# Side chains at an interface: a minibinder against a fibrillin-domain protein

The starting design was a 90-residue minibinder with three strands followed by a helix, and it had no reliably predicted position on its target. That target was a plastid lipid-associated protein/fibrillin conserved domain-containing protein from Eurotiomycetidae, possibly represented here by a single domain.

Target sequence: MSSASPLQIAASIAAAKVRSRISRTSHSRYPWLFISPESKDDVRSVVQTWLSDKGVLEQVSREINTTSSADLSHRVEEFYPIVWTGRPGILKTPFPGKTLVIVGLEYVNSDNGLPHLSKTELFAGDFILVSGDQDLQFSNKGGGTSLFIILKNEGQ

Starting binder sequence: PPGGPRVAGYDIVVQVSETYDGRTVVIVILFIFLEDGVTPIYIFRRILSIPANPREHTRRHRRLVRRAARRLARQARREYREVARAYARQ

Predicted starting complex, target first:
Amino acid sequence: MSSASPLQIAASIAAAKVRSRISRTSHSRYPWLFISPESKDDVRSVVQTWLSDKGVLEQVSREINTTSSADLSHRVEEFYPIVWTGRPGILKTPFPGKTLVIVGLEYVNSDNGLPHLSKTELFAGDFILVSGDQDLQFSNKGGGTSLFIILKNEGQ
Amino acid sequence: PPGGPRVAGYDIVVQVSETYDGRTVVIVILFIFLEDGVTPIYIFRRILSIPANPREHTRRHRRLVRRAARRLARQARREYREVARAYARQ
């Protein structure tokens, strides 16, 4: 059995902290709950670990147009944890001109809220890049928690 | 069928957050809902960065944040009215 990665460990710790800040999910009018501003500290170490991972930079460089020497931290516009609520629907181009990174803080799939994306599941520490110009189609179930990282495109 | 679902209403969510380099951001999100009760059909998102004062949170800083939030909320309400008018015309 291999050891959990630093990113997986950081994500799992963050999930516990994020859950400690909420008491209800899944019946909101919104597709996700924004956790209070204090929750940013809960996930800062996930972002720091994500930014220092060599594989992350390689993957992000391949998937979005960026220079190989660019420090990815300069592109992080914002980050925050969310809880998927199970409100179905489609949001049109929710982050125009940006890239949305969805990081699993725990195992997520359609049964706990992961939107319909090219991946059907994320383990703790896994991530997917989504064009901010892409519509998001939500699951009709919720309860899972994830981290949004919003990246500026190069030259913004 | 008639010209499709009508707009039932909206909600405005304000979030105060921080960039990785410590600048305060104010984010306003507009959700617009159809009368079918199921689908939010539009998100309008605007961000204003407030110059950071990393040594302290002052009364001035809080005032700037509130002003930014009100400004963005006014923009969001205008956007809602434009969308609602567009749906009424179809």

All structures and binding effects described here were computed, and none was measured. A script chose the substitutions and made each variant from the template, meaning the best design up to that point. Substitutions always refer to the binder, and target residues are identified as such.

## 1. Y20E

Y20 sat in the loop after the first strand, with no assignable partners. With Y20E, the predicted affinity for the target fell. The variant also lacked a dependable pose, so contacts could not explain the cost of trading an aromatic ring for a negative charge.

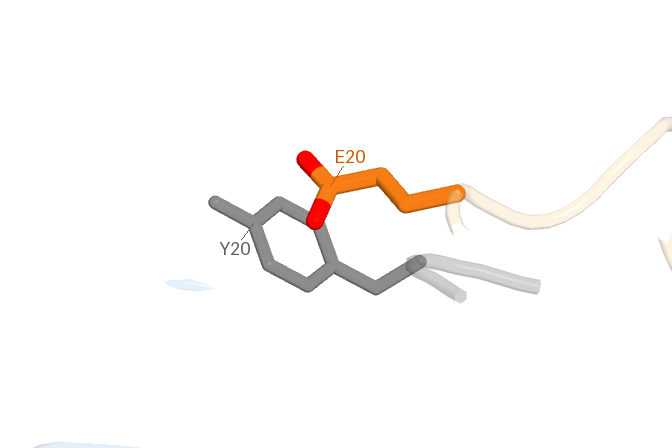
Y20E, with the old binder overlaid on the new pose, the old side chain gray and the new one orange; target residues, blue in close-ups, are too distant to appear. Throughout, dashed lines are the polar contacts of just the one model drawn; the description keeps to bonds found in a majority of the models.

## 2. E18H

E18 was an acidic residue on the first strand whose contacts were unknown. The modelled effect of histidine was reduced target engagement relative to the template. Placement stayed uncertain, leaving it unclear whether the lost charge mattered.

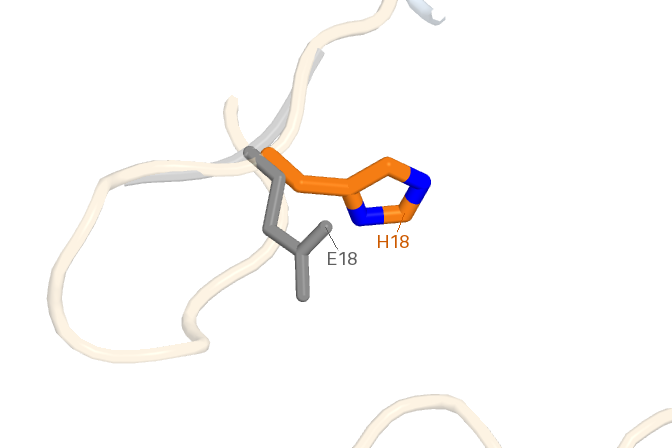
E18H, with the old binder overlaid on the new pose and no target residue near enough to draw.

## 3. G37A+I47V

Two third-strand residues without established partners changed together, G37 gaining a methyl group and I47 losing a carbon. Calculations indicated that the pair disfavored complex formation. No trustworthy interface emerged, and neither substitution could be singled out.

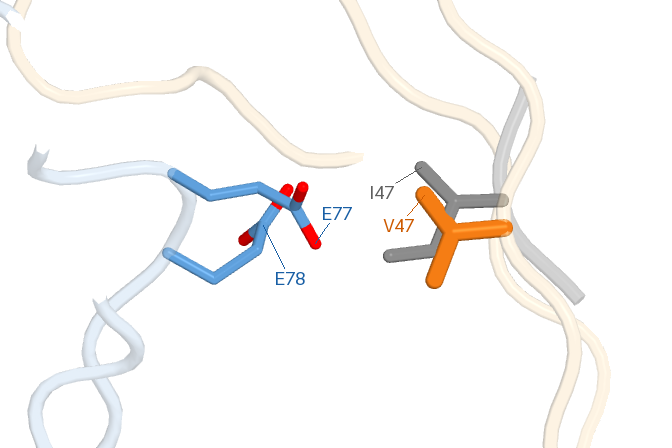
I47V with target residues E77 and E78.

## 4. Y20D

The loop tyrosine, still without defined contacts, became aspartate. Relative to the template, this reduced predicted binding. The pose remained unresolved, although the similar result with glutamate suggested that an acid was a poor replacement for the ring.

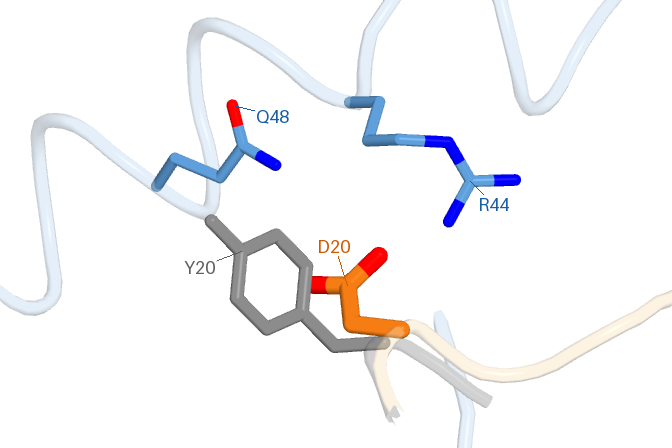
Y20D with target R44 and Q48, the old binder overlaid on the new pose.

## 5. E18A+R45I

This variant removed charges from E18 on the first strand and R45 on the third, neither of which had known partners. Computed affinity dropped. Without a credible docking arrangement, the loss could not be traced to either position.

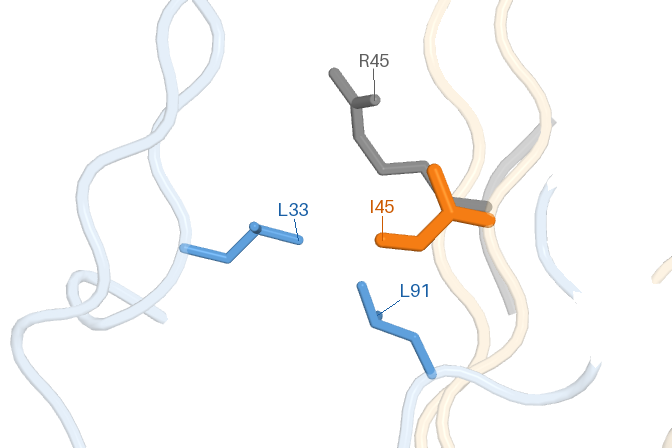
R45I with target L33 and L91, the old binder overlaid on the new pose.

## 6. T19M+I27K

T19 on the first strand and I27 on the second, both with undetermined contacts, received longer side chains. Predicted engagement was reduced relative to the template, and the binder again found no settled position. Both original residues were beta-branched, a shape that suits strands, so the pair may have weakened the sheet.

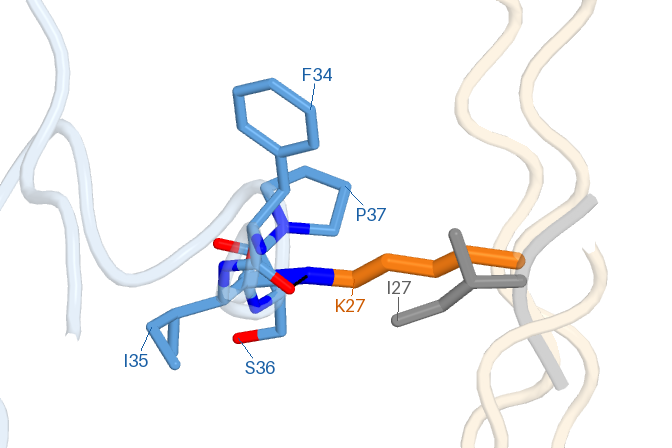
I27K with target F34, I35, S36 and P37, the old binder overlaid on the new pose.

## 7. R45V

R45, its partners still unknown, was replaced alone by valine. Calculations indicated that this disfavored the complex, and they gave no reliable interface to inspect. Both variants with a branched hydrocarbon here had lost ground, possibly reflecting a need for arginine's charge or reach.

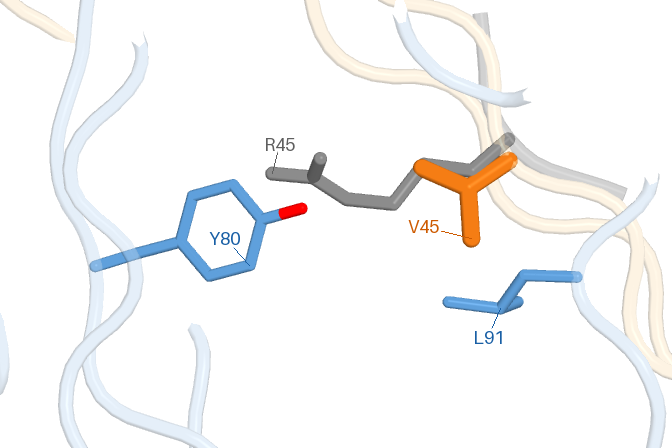
R45V with target Y80 and L91, the old binder overlaid on the new pose.

## 8. Q15L

The template was still the starting design, in which Q15 on the first strand had no assignable contacts. What leucine did to predicted binding was improve it, and Q15L was carried forward.

The binder now had a defined pose, yet L15 made no persistent contact with the target. Direct contact therefore did not explain the gain. Replacing a polar amide with a hydrocarbon may have stabilized the sheet or made its face easier to bury.

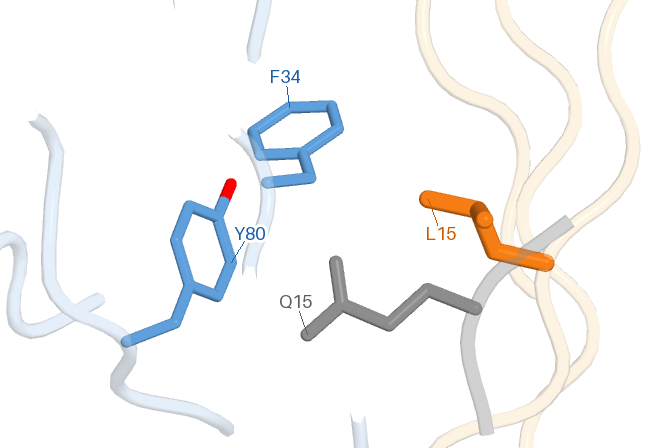
Q15L with target F34 and Y80.

## 9. Y20M+I47V

In the new template, Y20 lay against target V47, L51, V76 and F79 and shared a backbone hydrogen bond with target E77. I47 only grazed target E77 and E78. With Y20M+I47V, predicted affinity fell.

The defined pose disappeared. Flexible methionine may have filled that hydrophobic patch less well than a rigid ring, consistent with the earlier losses on replacing Y20. However, I47V had also appeared in another unfavorable pair and could have contributed.

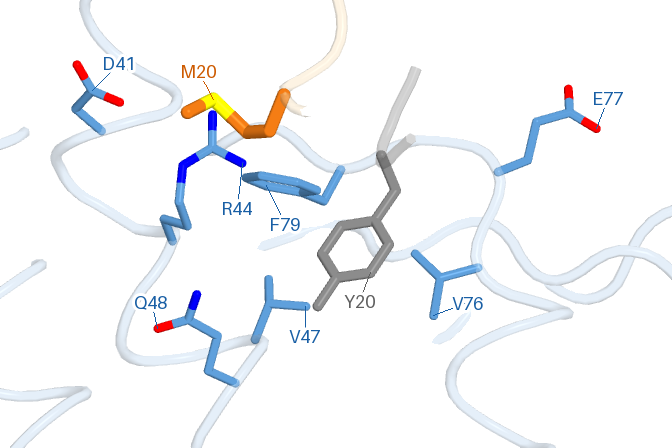
Y20M overlaid on the earlier pose, with target residues including V47, V76, E77 and F79.

## 10. L64E

L64 lay in the helix and had no lasting contact with the target. The computed effect of glutamate was greatly reduced engagement, and the binder could no longer be placed reliably. The cause was probably indirect: if leucine helped hold the helix against the sheet, a charge there could have disturbed the fold.

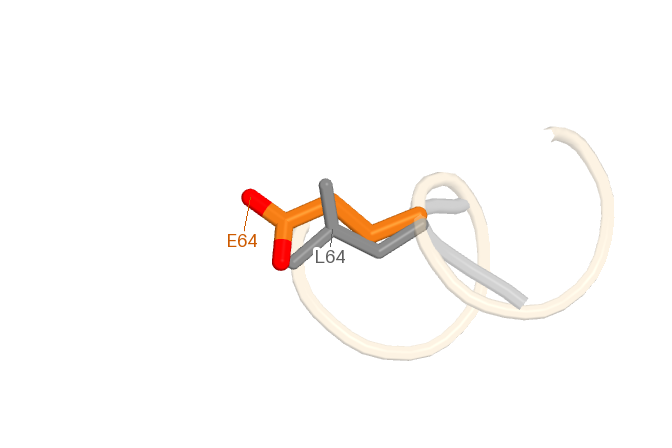
L64E overlaid on the earlier pose, with no target residue close enough to show.

## 11. V16S

V16 on the first strand lightly brushed target P37. Calculations indicated that serine disfavored complex formation, and the pose became uncertain. So marginal a contact seemed unlikely to explain this alone. Valine's strand preference and hydrophobic bulk may have supported the binder's own structure.

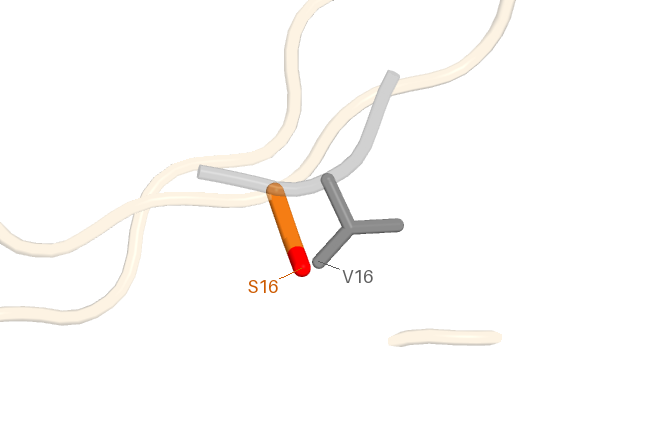
V16S, with no target residue within drawing range.

## 12. P40L

P40, in the third strand, made only glancing contact with target I90. Leucine greatly improved predicted binding, and P40L joined Q15L in the template.

L40 rested against target I90, while binder T39 gained backbone hydrogen bonds with target P88 and I90, and binder I41 gained contact with target L91. Binder R45 lost its contact with target Y80. Proline restricts the backbone and lacks an amide hydrogen, so its removal probably let this strand pair more fully with the target's, while leucine added hydrophobic surface.

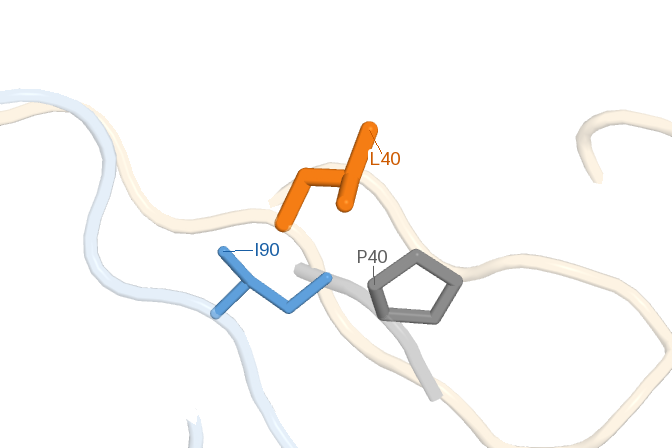
P40L with target I90, the old binder overlaid on the new pose.

## 13. Y87R

Y87, near the end of the helix, had no consistent target partner. With Y87R, modelled affinity fell sharply.

R87 had no such partner either, but binder I41 lost contact with target W32, and the salt bridge between binder R45 and target E78 broke. The substitution may have shifted how the helix supported the binding strands.

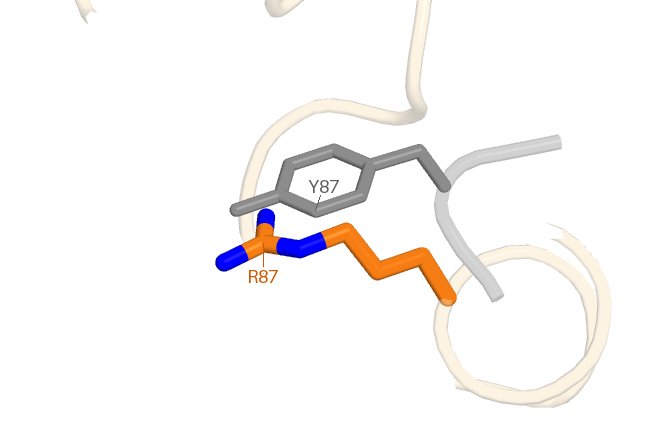
Y87R, with no target residue near enough to appear.

## 14. I41K

I41 on the third strand touched target W32 and L91 and formed backbone hydrogen bonds with target I90 and K92. With lysine, predicted engagement was comparable to that of the template, which kept I41.

K41 preserved both hydrogen bonds and the contact with target L91, and touched target P31 in place of W32. The tolerance probably arose because the backbone did much of the work and lysine's long hydrocarbon stem could partly stand in for isoleucine.

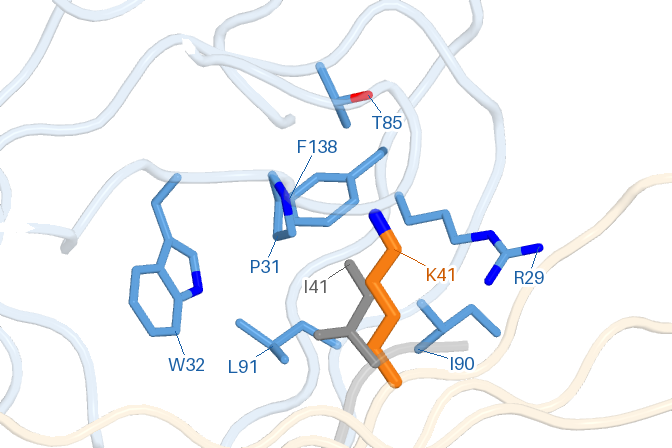
I41K with target residues including P31, W32, I90 and L91.

## 15. S17K

S17 on the first strand sat just within reach of target K40. Calculations indicated that lysine strongly disfavored complex formation, and no dependable pose survived. A long, positive side chain near the target's lysine could have caused repulsion, crowding or both.

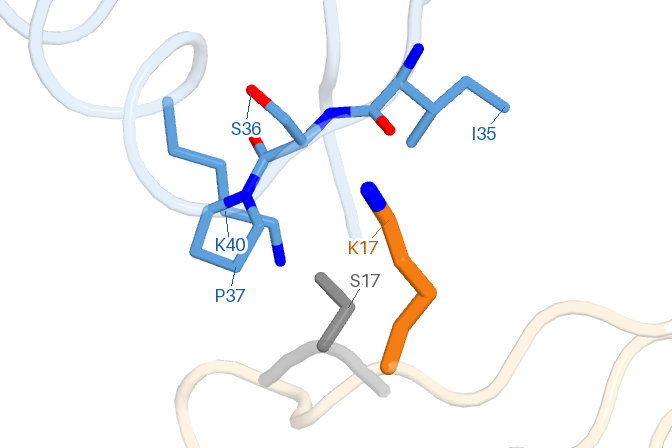
S17K with target I35, S36, P37 and K40.

## 16. D11E+T19S

Both positions lay on the first strand. D11 leaned on and hydrogen-bonded to target Y30, while T19 skimmed target K40, E77 and E78. The pair improved predicted binding, and both substitutions entered the template.

E11 kept the interactions with target Y30 and added a salt bridge to target R29, while S19 only brushed target E77. Binder S17 gained a hydrogen bond to target E78, and binder I41 reached target W84. Glutamate's extra length or serine's smaller size could have helped, but their contributions were not separated.

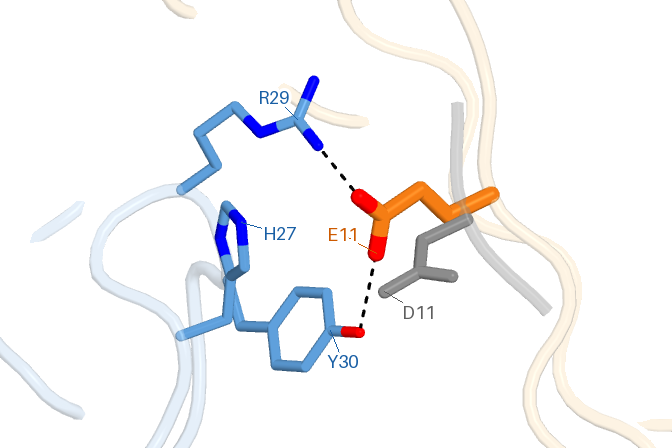
D11E with target H27, R29 and Y30.

## 17. E11T

E11 now engaged both target R29 and Y30. With E11T, predicted affinity stayed about where it was, and the template retained glutamate.

T11 held no stable target contact, and binder I41 lost a contact with target P31. The salt bridge was apparently dispensable, perhaps because charged groups give up favorable interactions with water to pair. This cautioned against crediting the previous gain to D11E alone.

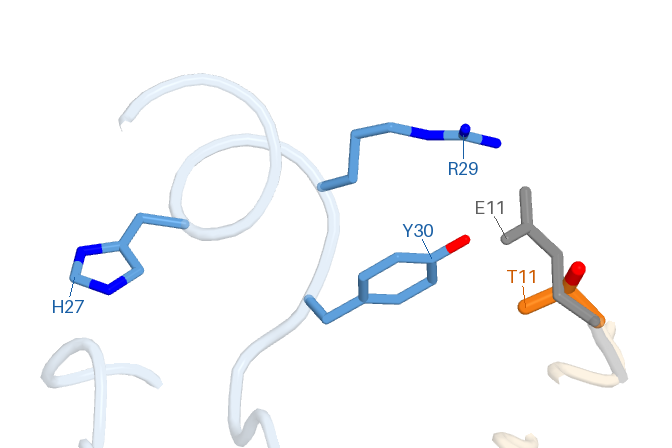
E11T with target H27, R29 and Y30.

## 18. Y20P

Y20 nestled against target L51, V76 and F79, with its backbone hydrogen-bonded to target E77. The modelled effect of proline was greatly reduced engagement, and the binder lost its defined placement. Proline removed the aromatic ring and the backbone amide hydrogen while constraining the loop, so it probably compromised packing and hydrogen bonding together.

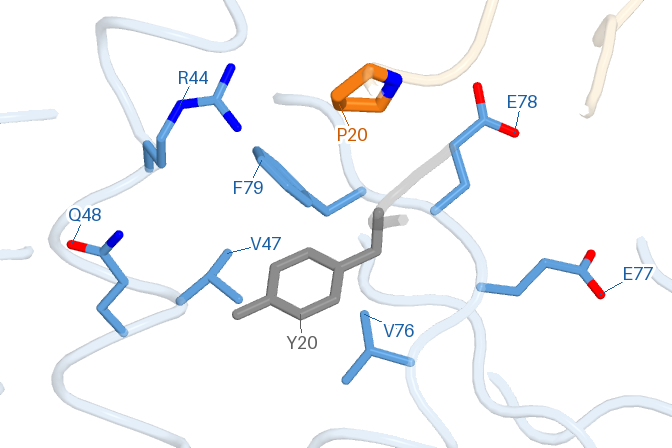
Y20P overlaid on the earlier pose, with target residues including V47, V76, E77 and F79.

## The resulting design and what the target favored

The best design was variant 16, carrying D11E+Q15L+T19S+P40L. Its predicted binding was far better than that of the start, and its interface was modelled with confidence.

Final binder sequence: PPGGPRVAGYEIVVLVSESYDGRTVVIVILFIFLEDGVTLIYIFRRILSIPANPREHTRRHRRLVRRAARRLARQARREYREVARAYARQ

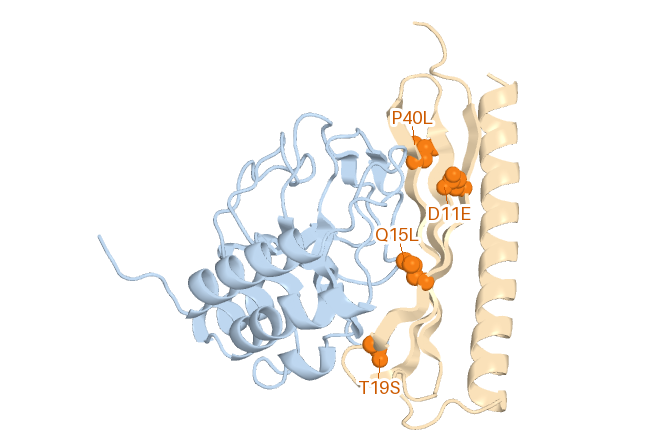
The whole final complex, with the target pale blue, the binder pale orange and side chains that differ from the start as orange spheres.

The predictions favored a third strand able to pair with the target's backbone, with binder T39 and I41 bonding to target P88, I90 and K92. Hydrophobic side chains accompanied that pairing: binder V38 and L40 covered target I90, and binder F31, I41 and I43 gathered around target W32. Position 40 did much better with leucine than proline, whereas position 41 tolerated lysine. On the first strand, leucine was favored at position 15 and ultimately met target F34.

A second anchor was the aromatic binder Y20, against target L51, V76 and F79. Nearby, the small, polar binder S17 hydrogen-bonded to target K40 and E78, and the positive binder R45 formed salt bridges with target E77 and E78. Position 11 was less demanding, accepting glutamate or threonine.

The predictions argued against acids or proline at binder position 20, lysine at 17 and valine at 45. They also favored keeping V16, L64 and Y87 over the polar or charged replacements tried, probably because these residues supported the fold that presented the interface.